Student: How does a binder grip a surface made largely of small polar side chains, with a few charges and scattered hydrophobic patches? That is the problem posed by this site on a fimbrial-type adhesion domain-containing protein from Erwiniaceae.

The target is: MNRKSAFKASLLAASMMSAHVFAASTVTFQGEVATQTCSISINSTTNAVVLMPTIPLSDLYTASTTTTAVGNSAGLTPFTISVTGCTPSNSAVTMYPEFLGTSVDTSTYALGNTASSDAATGVGIALYSDSTGMNQINLNGVTRGAAMTLAANSTSATVTYSAKYMATSATTTAGRVTGVAQYTLSYL

The starting 67-residue minibinder is: MSEEERRRHRDRRYYALYLYENPDLSEEERELIEDIFDNDRPITDEEFEELQEILREKRREYLEEQQ

Predicted structure:
Amino acid sequence: MNRKSAFKASLLAASMMSAHVFAASTVTFQGEVATQTCSISINSTTNAVVLMPTIPLSDLYTASTTTTAVGNSAGLTPFTISVTGCTPSNSAVTMYPEFLGTSVDTSTYALGNTASSDAATGVGIALYSDSTGMNQINLNGVTRGAAMTLAANSTSATVTYSAKYMATSATTTAGRVTGVAQYTLSYL
Amino acid sequence: MSEEERRRHRDRRYYALYLYENPDLSEEERELIEDIFDNDRPITDEEFEELQEILREKRREYLEEQQ
């Protein structure tokens, strides 16, 4: 048994571990604990697929051209957010849907296209906190939507949001578009 | 018309198309939307407000049926 060899190996491992700790990347976990909770769903389903219309790529063009401009949008598609199973309260309660995009375009704040085959390029999906595509949710990390109100003595509420295709580049190609976001409800 | 106005009118037509495909529309609601498309004209602010109210009512009714 050679204690000097074991001791040297142990000291070297400790030194390398200490150096890596100071240079390590981080991961952040975020969430919320609340005294009153609801279930949240989209189109009455927790893992919803919102089917958007097929649009011509020309709907994203600047008028009188054959080129897109970043931020041009089309294909307005409403969807419903529901909260259910809430504990009733004697007064109205304000809540907020929150979203985290799995991929986000940093110039438009739209969901990036994660389609697995035949993907369009330069096109993402913008989310809006209204049904008419007027109030974009500028996705950046965990991002809050518009307030929802649970009426006094109610156990449920709904609001209608919307999605649109959005050009994320001046150069675009036709194809499939998929945008993915996680969502939850915030009570603060 | 401006680029913003053109996109707004296109959005309103997509909204109306979305509603028109709803199987639970009444005949009156369906006729409203059909009249909009038959005339190939911009959807007015008043008409668009009516379309939004129809969507809200249909979503509420759907959720009540699921309970």

Tutor: The binder meets the target's strands and loops with its first and third helices. All structures and outcomes here are computed predictions, untested by experiment. Substituted residues always belong to the binder, and the partners they touch to the target.

Student: In the first helix, Tyr14 lies against Pro53, Ile55, Gly75 and Leu76 and hydrogen-bonds to Asp59, while Tyr18 rests on Pro78. What about tryptophan in place of both?

Tutor: The pair ranks worse than the start, which remains the incumbent, our best design so far. No reliable binding geometry emerges, so contacts cannot explain the result.

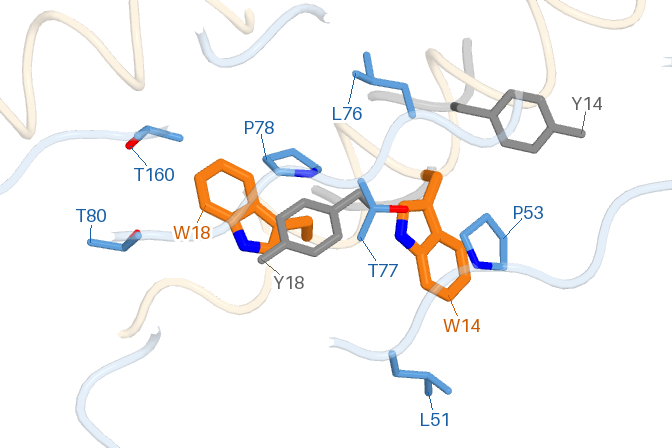
Tryptophans at 14 and 18 near target Pro53, Leu76 and Pro78, with old side chains gray, new ones orange and target residues blue. Throughout, dashed lines are the polar contacts of just the one model drawn; a bond that most other predictions lack is treated as absent in the text.

Student: Arg6 touches Ala63 and bonds to the Tyr61 backbone; Phe48, in the third helix, touches Thr132. And with isoleucine in place of Arg6 and leucine in place of Phe48?

Tutor: Predicted affinity decreases, and the binder's placement is uncertain. Isoleucine cannot supply arginine's hydrogen bond, which may contribute.

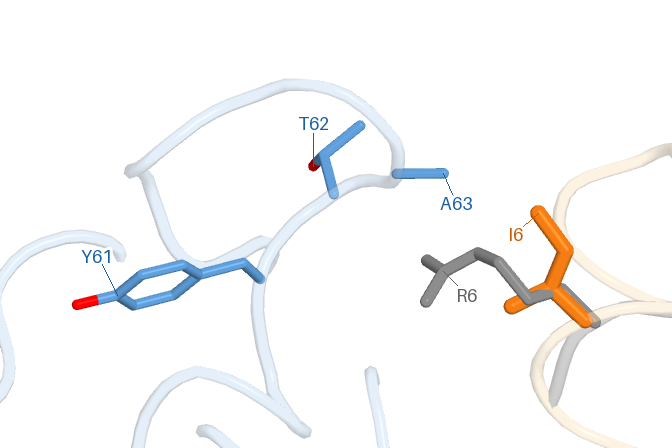
Isoleucine in place of Arg6, beside target Tyr61, Thr62 and Ala63.

Student: Tyr15 covers Leu76, Pro78, Ser131 and Thr132. What about isoleucine in place of Tyr15, with glutamine in place of Arg6?

Tutor: This step underperforms in silico, with no dependable complex. The shorter side chains may fail to reach their partners.

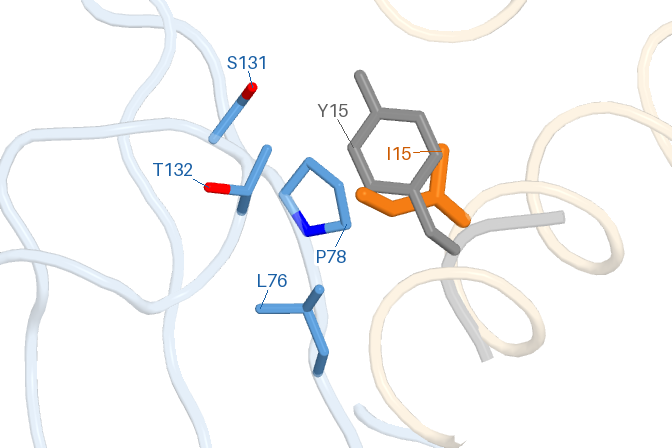
Isoleucine in place of Tyr15, overlaid on the earlier pose near target Leu76 and Thr132.

Student: Arg7 hydrogen-bonds to Asn72. How does glutamate in place of Arg7 fare, with isoleucine in place of Tyr14 on the Pro53 patch?

Tutor: It ranks worse. The geometry is unresolved, though isoleucine plausibly covers less of that patch.

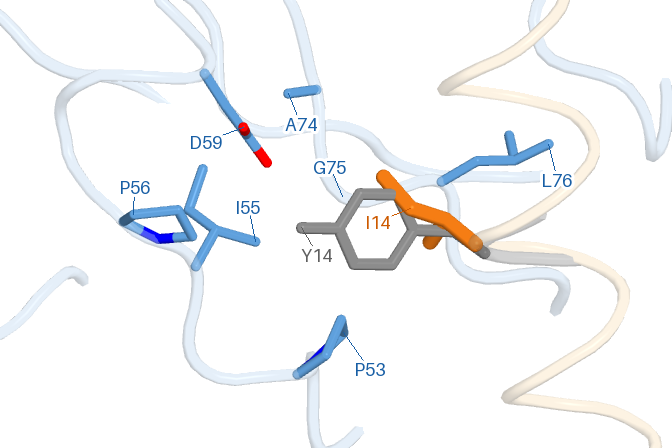
Isoleucine in place of Tyr14, overlaid on the earlier pose near target Pro53, Ile55 and Asp59.

Student: Arg10 forms a salt bridge with Asp59 and bonds to its backbone. What of asparagine in place of Arg10 and phenylalanine in place of Arg7?

Tutor: Predicted affinity increases, making this the incumbent. Phe7 lies against Asn72, while Asn10 only grazes Asp59. The binder's Tyr18 gains a bond to the Pro78 backbone, and its Tyr62 meets Ser44. The salt bridge seems dispensable, but neither substitution can take sole credit.

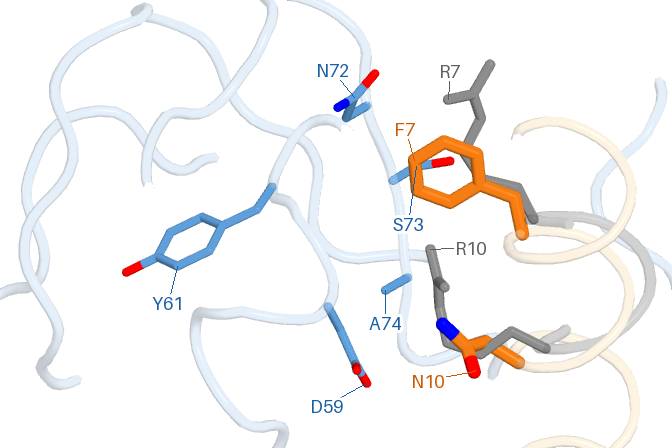
Phenylalanine at 7 and asparagine at 10, near target Asn72 and Asp59.

Student: Asp11 touches Leu76 and pairs with the charge of Lys164. Suppose we have asparagine in place of Asp11 and glycine in place of Asn10?

Tutor: That ranks far worse, without a trustworthy pose. Neutralizing aspartate removes the charge pairing, and glycine may loosen the helix.

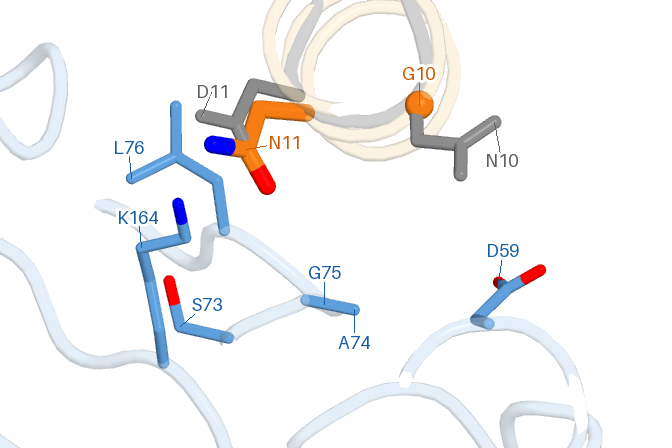
Glycine at 10 and asparagine at 11, overlaid on the earlier pose near target Asp59 and Lys164.

Student: What about glutamate in place of Phe7, against Asn72, and phenylalanine in place of Tyr14, which still bonds to Asp59?

Tutor: Predicted affinity decreases sharply, and the arrangement is unclear. Losing either the ring at 7 or the hydroxyl at 14 could matter.

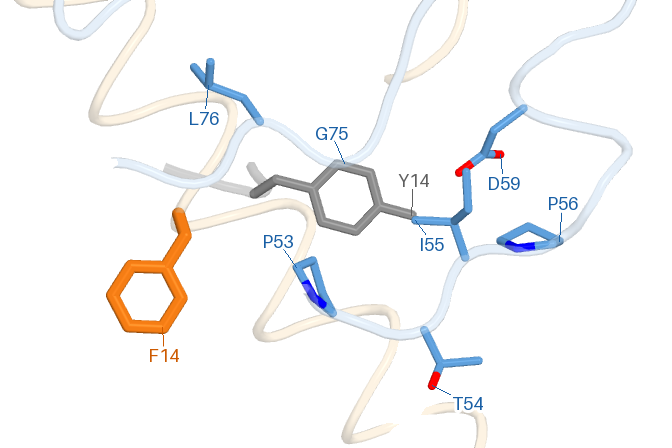
Phenylalanine in place of Tyr14, near target Pro53, Ile55 and Asp59.

Student: Glu3 touches Thr62, beside Arg6's backbone partner, Tyr61. How about glutamine in place of Glu3 and methionine in place of Arg6?

Tutor: They underperform badly in silico, leaving no convincing interface. Losing arginine's hydrogen bond is again a possible cause.

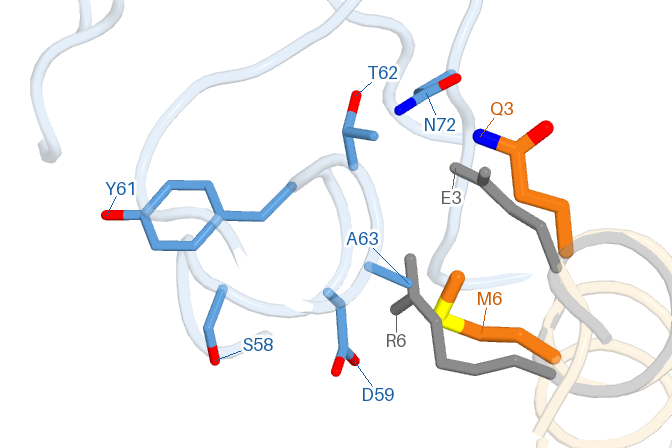
Glutamine at 3 and methionine at 6, overlaid on the earlier pose near target Tyr61 and Thr62.

Student: And isoleucine in place of Asp11, the partner of Lys164, with tryptophan in place of Tyr18 on Pro78?

Tutor: The design ranks far worse and cannot be placed reliably. One suspect is isoleucine's inability to pair with lysine.

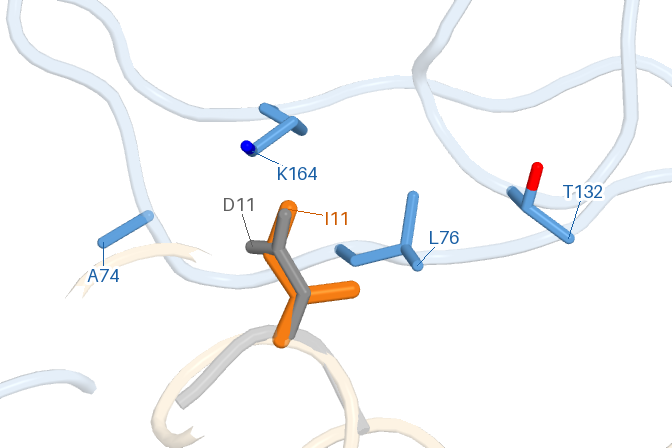
Isoleucine in place of Asp11, overlaid on the earlier pose near target Leu76 and Lys164.

Student: Facing Asn72 and Asp59, what about valine in place of Phe7 and phenylalanine in place of Asn10?

Tutor: A large decrease in predicted affinity follows, with no settled pose. Valine suits helices poorly, and a ring may crowd Asp59.

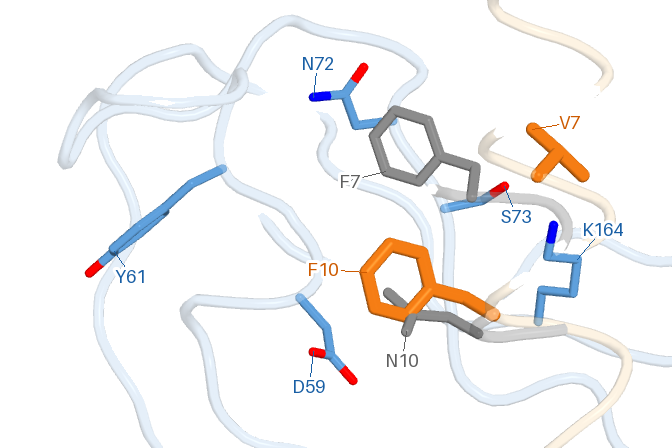
Valine at 7 and phenylalanine at 10, overlaid on the earlier pose near target Asn72 and Asp59.

Student: In the third helix, Arg59 touches and hydrogen-bonds to Thr80, as Tyr62 does with Ser44. What about glutamine in place of Arg59 and tryptophan in place of Tyr62?

Tutor: This ranks far better and becomes the incumbent. Gln59 touches Thr158 and bonds to Thr160, while Trp62 spreads over Ser82, Thr84, Ser156 and Thr158. The binder's Leu55 shifts from Pro78 to Thr160, and its Tyr18 loses the backbone bond. Small side chains on these strands probably offer a shelf for a broad ring, though the gain belongs to the pair.

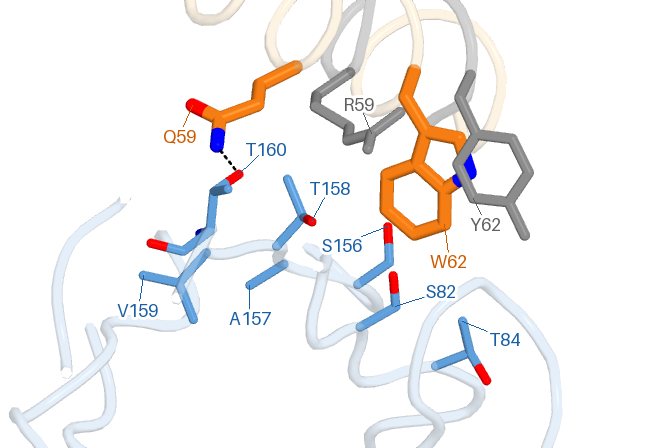
Glutamine at 59 and tryptophan at 62, near target Ser82, Thr84, Thr158 and Thr160.

Student: What of glycine in place of Asn10, which brushes Asp59, Ala74 and Gly75, and methionine in place of Tyr14 on the Pro53 patch?

Tutor: Predicted affinity decreases steeply. The contacts are uncertain, but added flexibility and the lost ring could both hurt.

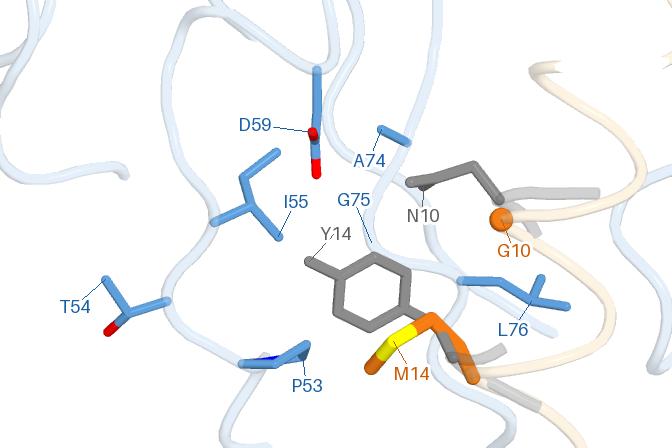
Glycine at 10 and methionine at 14, near target Pro53, Ile55 and Asp59.

Student: Tyr18 still rests on Pro78, and Arg56 has no lasting partner. What about tryptophan in place of Tyr18 and alanine in place of Arg56?

Tutor: The pair outperforms the incumbent in silico and is carried forward. Trp18 rests on Pro78 and bonds to its backbone, probably through the ring NH. Its earlier setbacks may reflect the accompanying substitutions, although alanine could also contribute here.

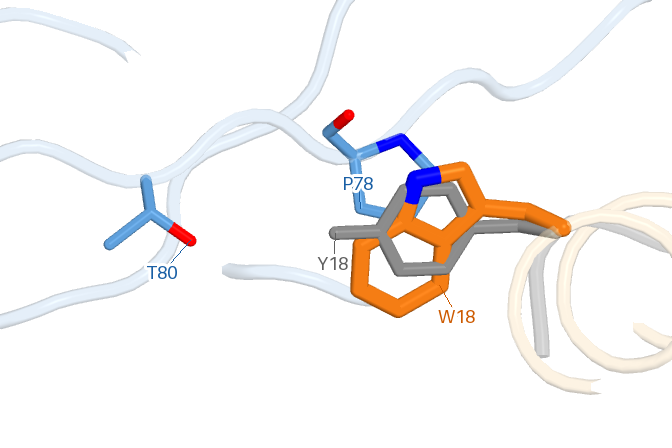
Tryptophan in place of Tyr18, beside target Pro78 and Thr80.

Student: Asn10 now hydrogen-bonds to Asp59, and Asp11 still pairs with Lys164. How do arginine in place of Asn10 and tryptophan in place of Asp11 fare?

Tutor: They rank far worse, yielding no credible complex. As with the other replacements of Asp11, losing its charge may be costly.

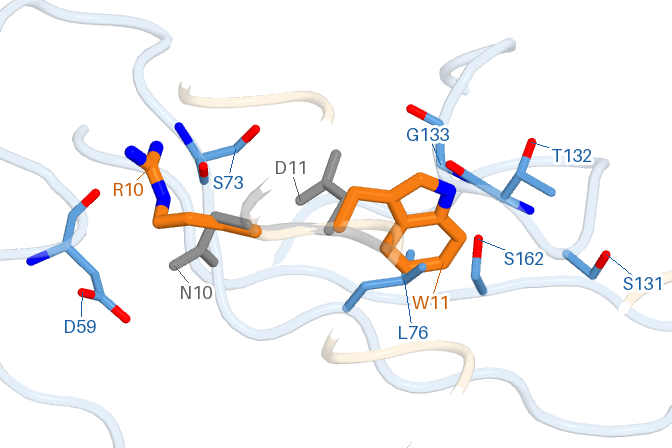
Arginine at 10 and tryptophan at 11, overlaid on the earlier pose near target Asp59 and Leu76.

Student: And isoleucine in place of both Asn10 and Trp18, which bond to Asp59 and Pro78?

Tutor: That underperforms in silico. Ile10 touches Asp59, and Ile18 reaches Pro53, Thr77 and Pro78, but both hydrogen bonds disappear. Nonpolar contact apparently does not compensate.

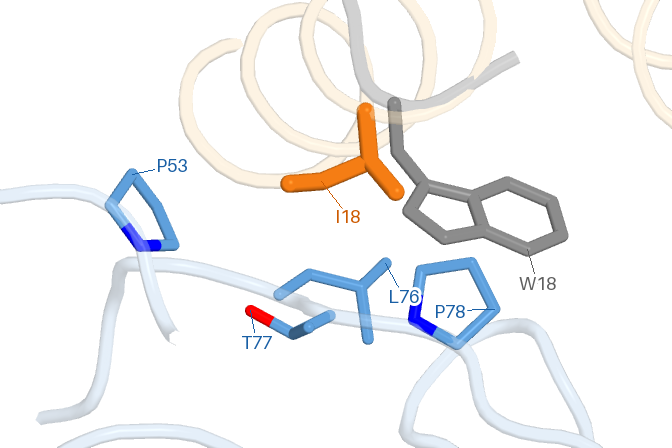
Isoleucine in place of Trp18, near target Pro53, Thr77 and Pro78.

Student: Near the binder's end, Gln66 touches Ser156. What about methionine in place of Gln66 and tyrosine in place of Asn10?

Tutor: Predicted affinity decreases greatly, and the placement is doubtful. A ring at 10 may again be too bulky, but its effect is not isolated.

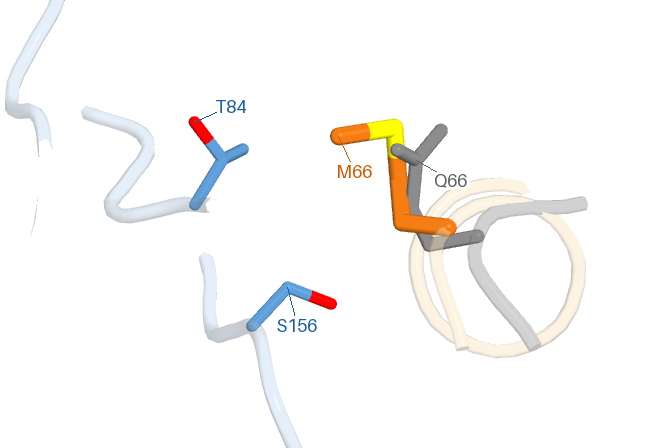
Methionine in place of Gln66, near target Thr84 and Ser156.

Student: Arg8 makes no persistent contact, while Tyr15 spans Leu76, Pro78, Ser131 and Thr132. What of isoleucine in place of Arg8 and tryptophan in place of Tyr15?

Tutor: This step ranks far worse. Trp15 keeps Leu76 and Pro78 and bonds to the Ser131 backbone, but leaves Thr132. Elsewhere on the binder, Asn10 loses its bond to Asp59, Gln52 leaves Thr132 and Trp62 leaves Ser156. The larger ring may displace both helices.

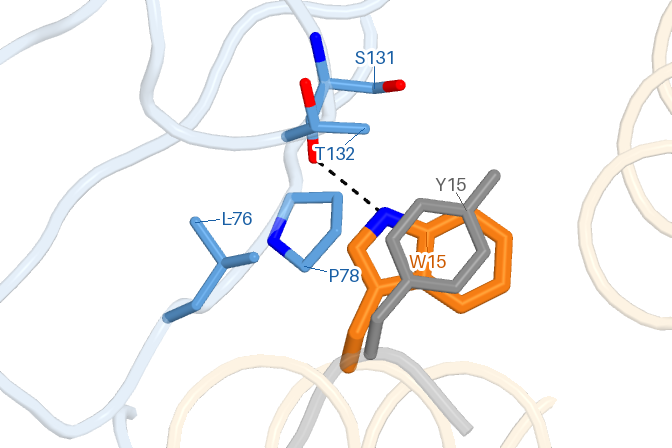
Tryptophan in place of Tyr15, among target Leu76, Pro78, Ser131 and Thr132.

Student: What about lysine in place of both Arg6, on Tyr61 and Ala63, and Phe7, on Asn72?

Tutor: Predicted affinity decreases. Lys7 bonds to Asn72, but Lys6 finds no stable partner, suggesting that positive charge alone cannot replace arginine there.

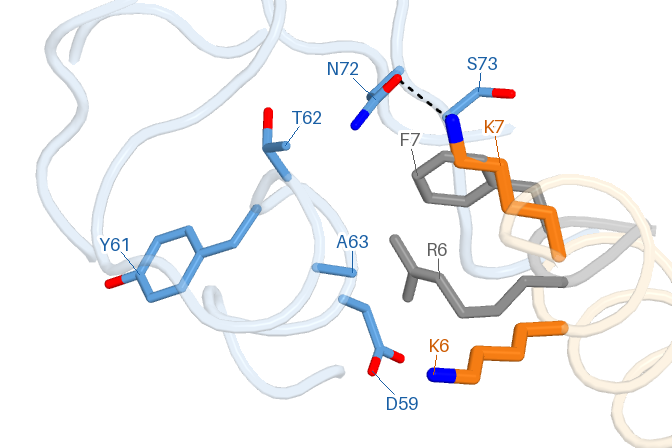
Lysines at 6 and 7, near target Tyr61, Ala63 and Asn72.

Student: Which design is best overall?

Tutor: The incumbent carrying Phe7, Asn10, Trp18, Ala56, Gln59 and Trp62. It ranks far better than the start, and its interface is predicted with confidence.

Its sequence is: MSEEERFRHNDRRYYALWLYENPDLSEEERELIEDIFDNDRPITDEEFEELQEILAEKQREWLEEQQ

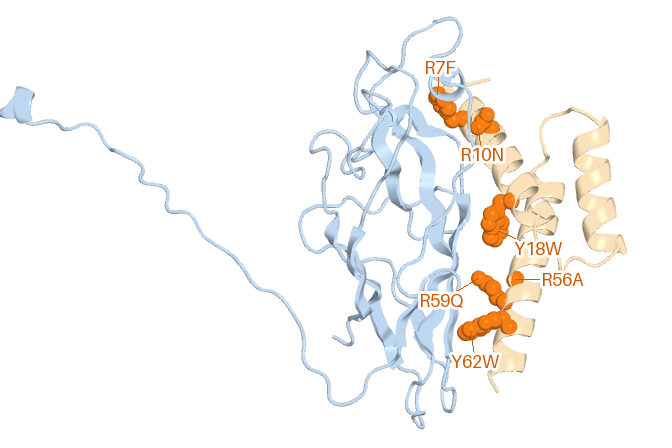
The final complex, with the target pale blue, the binder pale orange and substituted side chains as orange spheres.

Student: So what does this target want from a binder?

Tutor: On the first helix, the predictions favor Tyr14, Tyr15 and Trp18 over the patch formed by the target's Pro53, Ile55, Leu76 and Pro78. Alongside them, Arg6 reaches the Tyr61 backbone, Phe7 covers Asn72, a compact polar Asn10 meets Asp59, and acidic Asp11 pairs with Lys164. On the third helix, they favor hydrogen-bonding Gln59 and broad Trp62 against the target's serine- and threonine-rich strands.

Because substitutions come in pairs, single-position lessons remain inferences. Still, the predictions disfavor designs that replace the binder's Arg6, Asp11, Tyr14 or Tyr15, or that put glycine or an aromatic ring at position 10.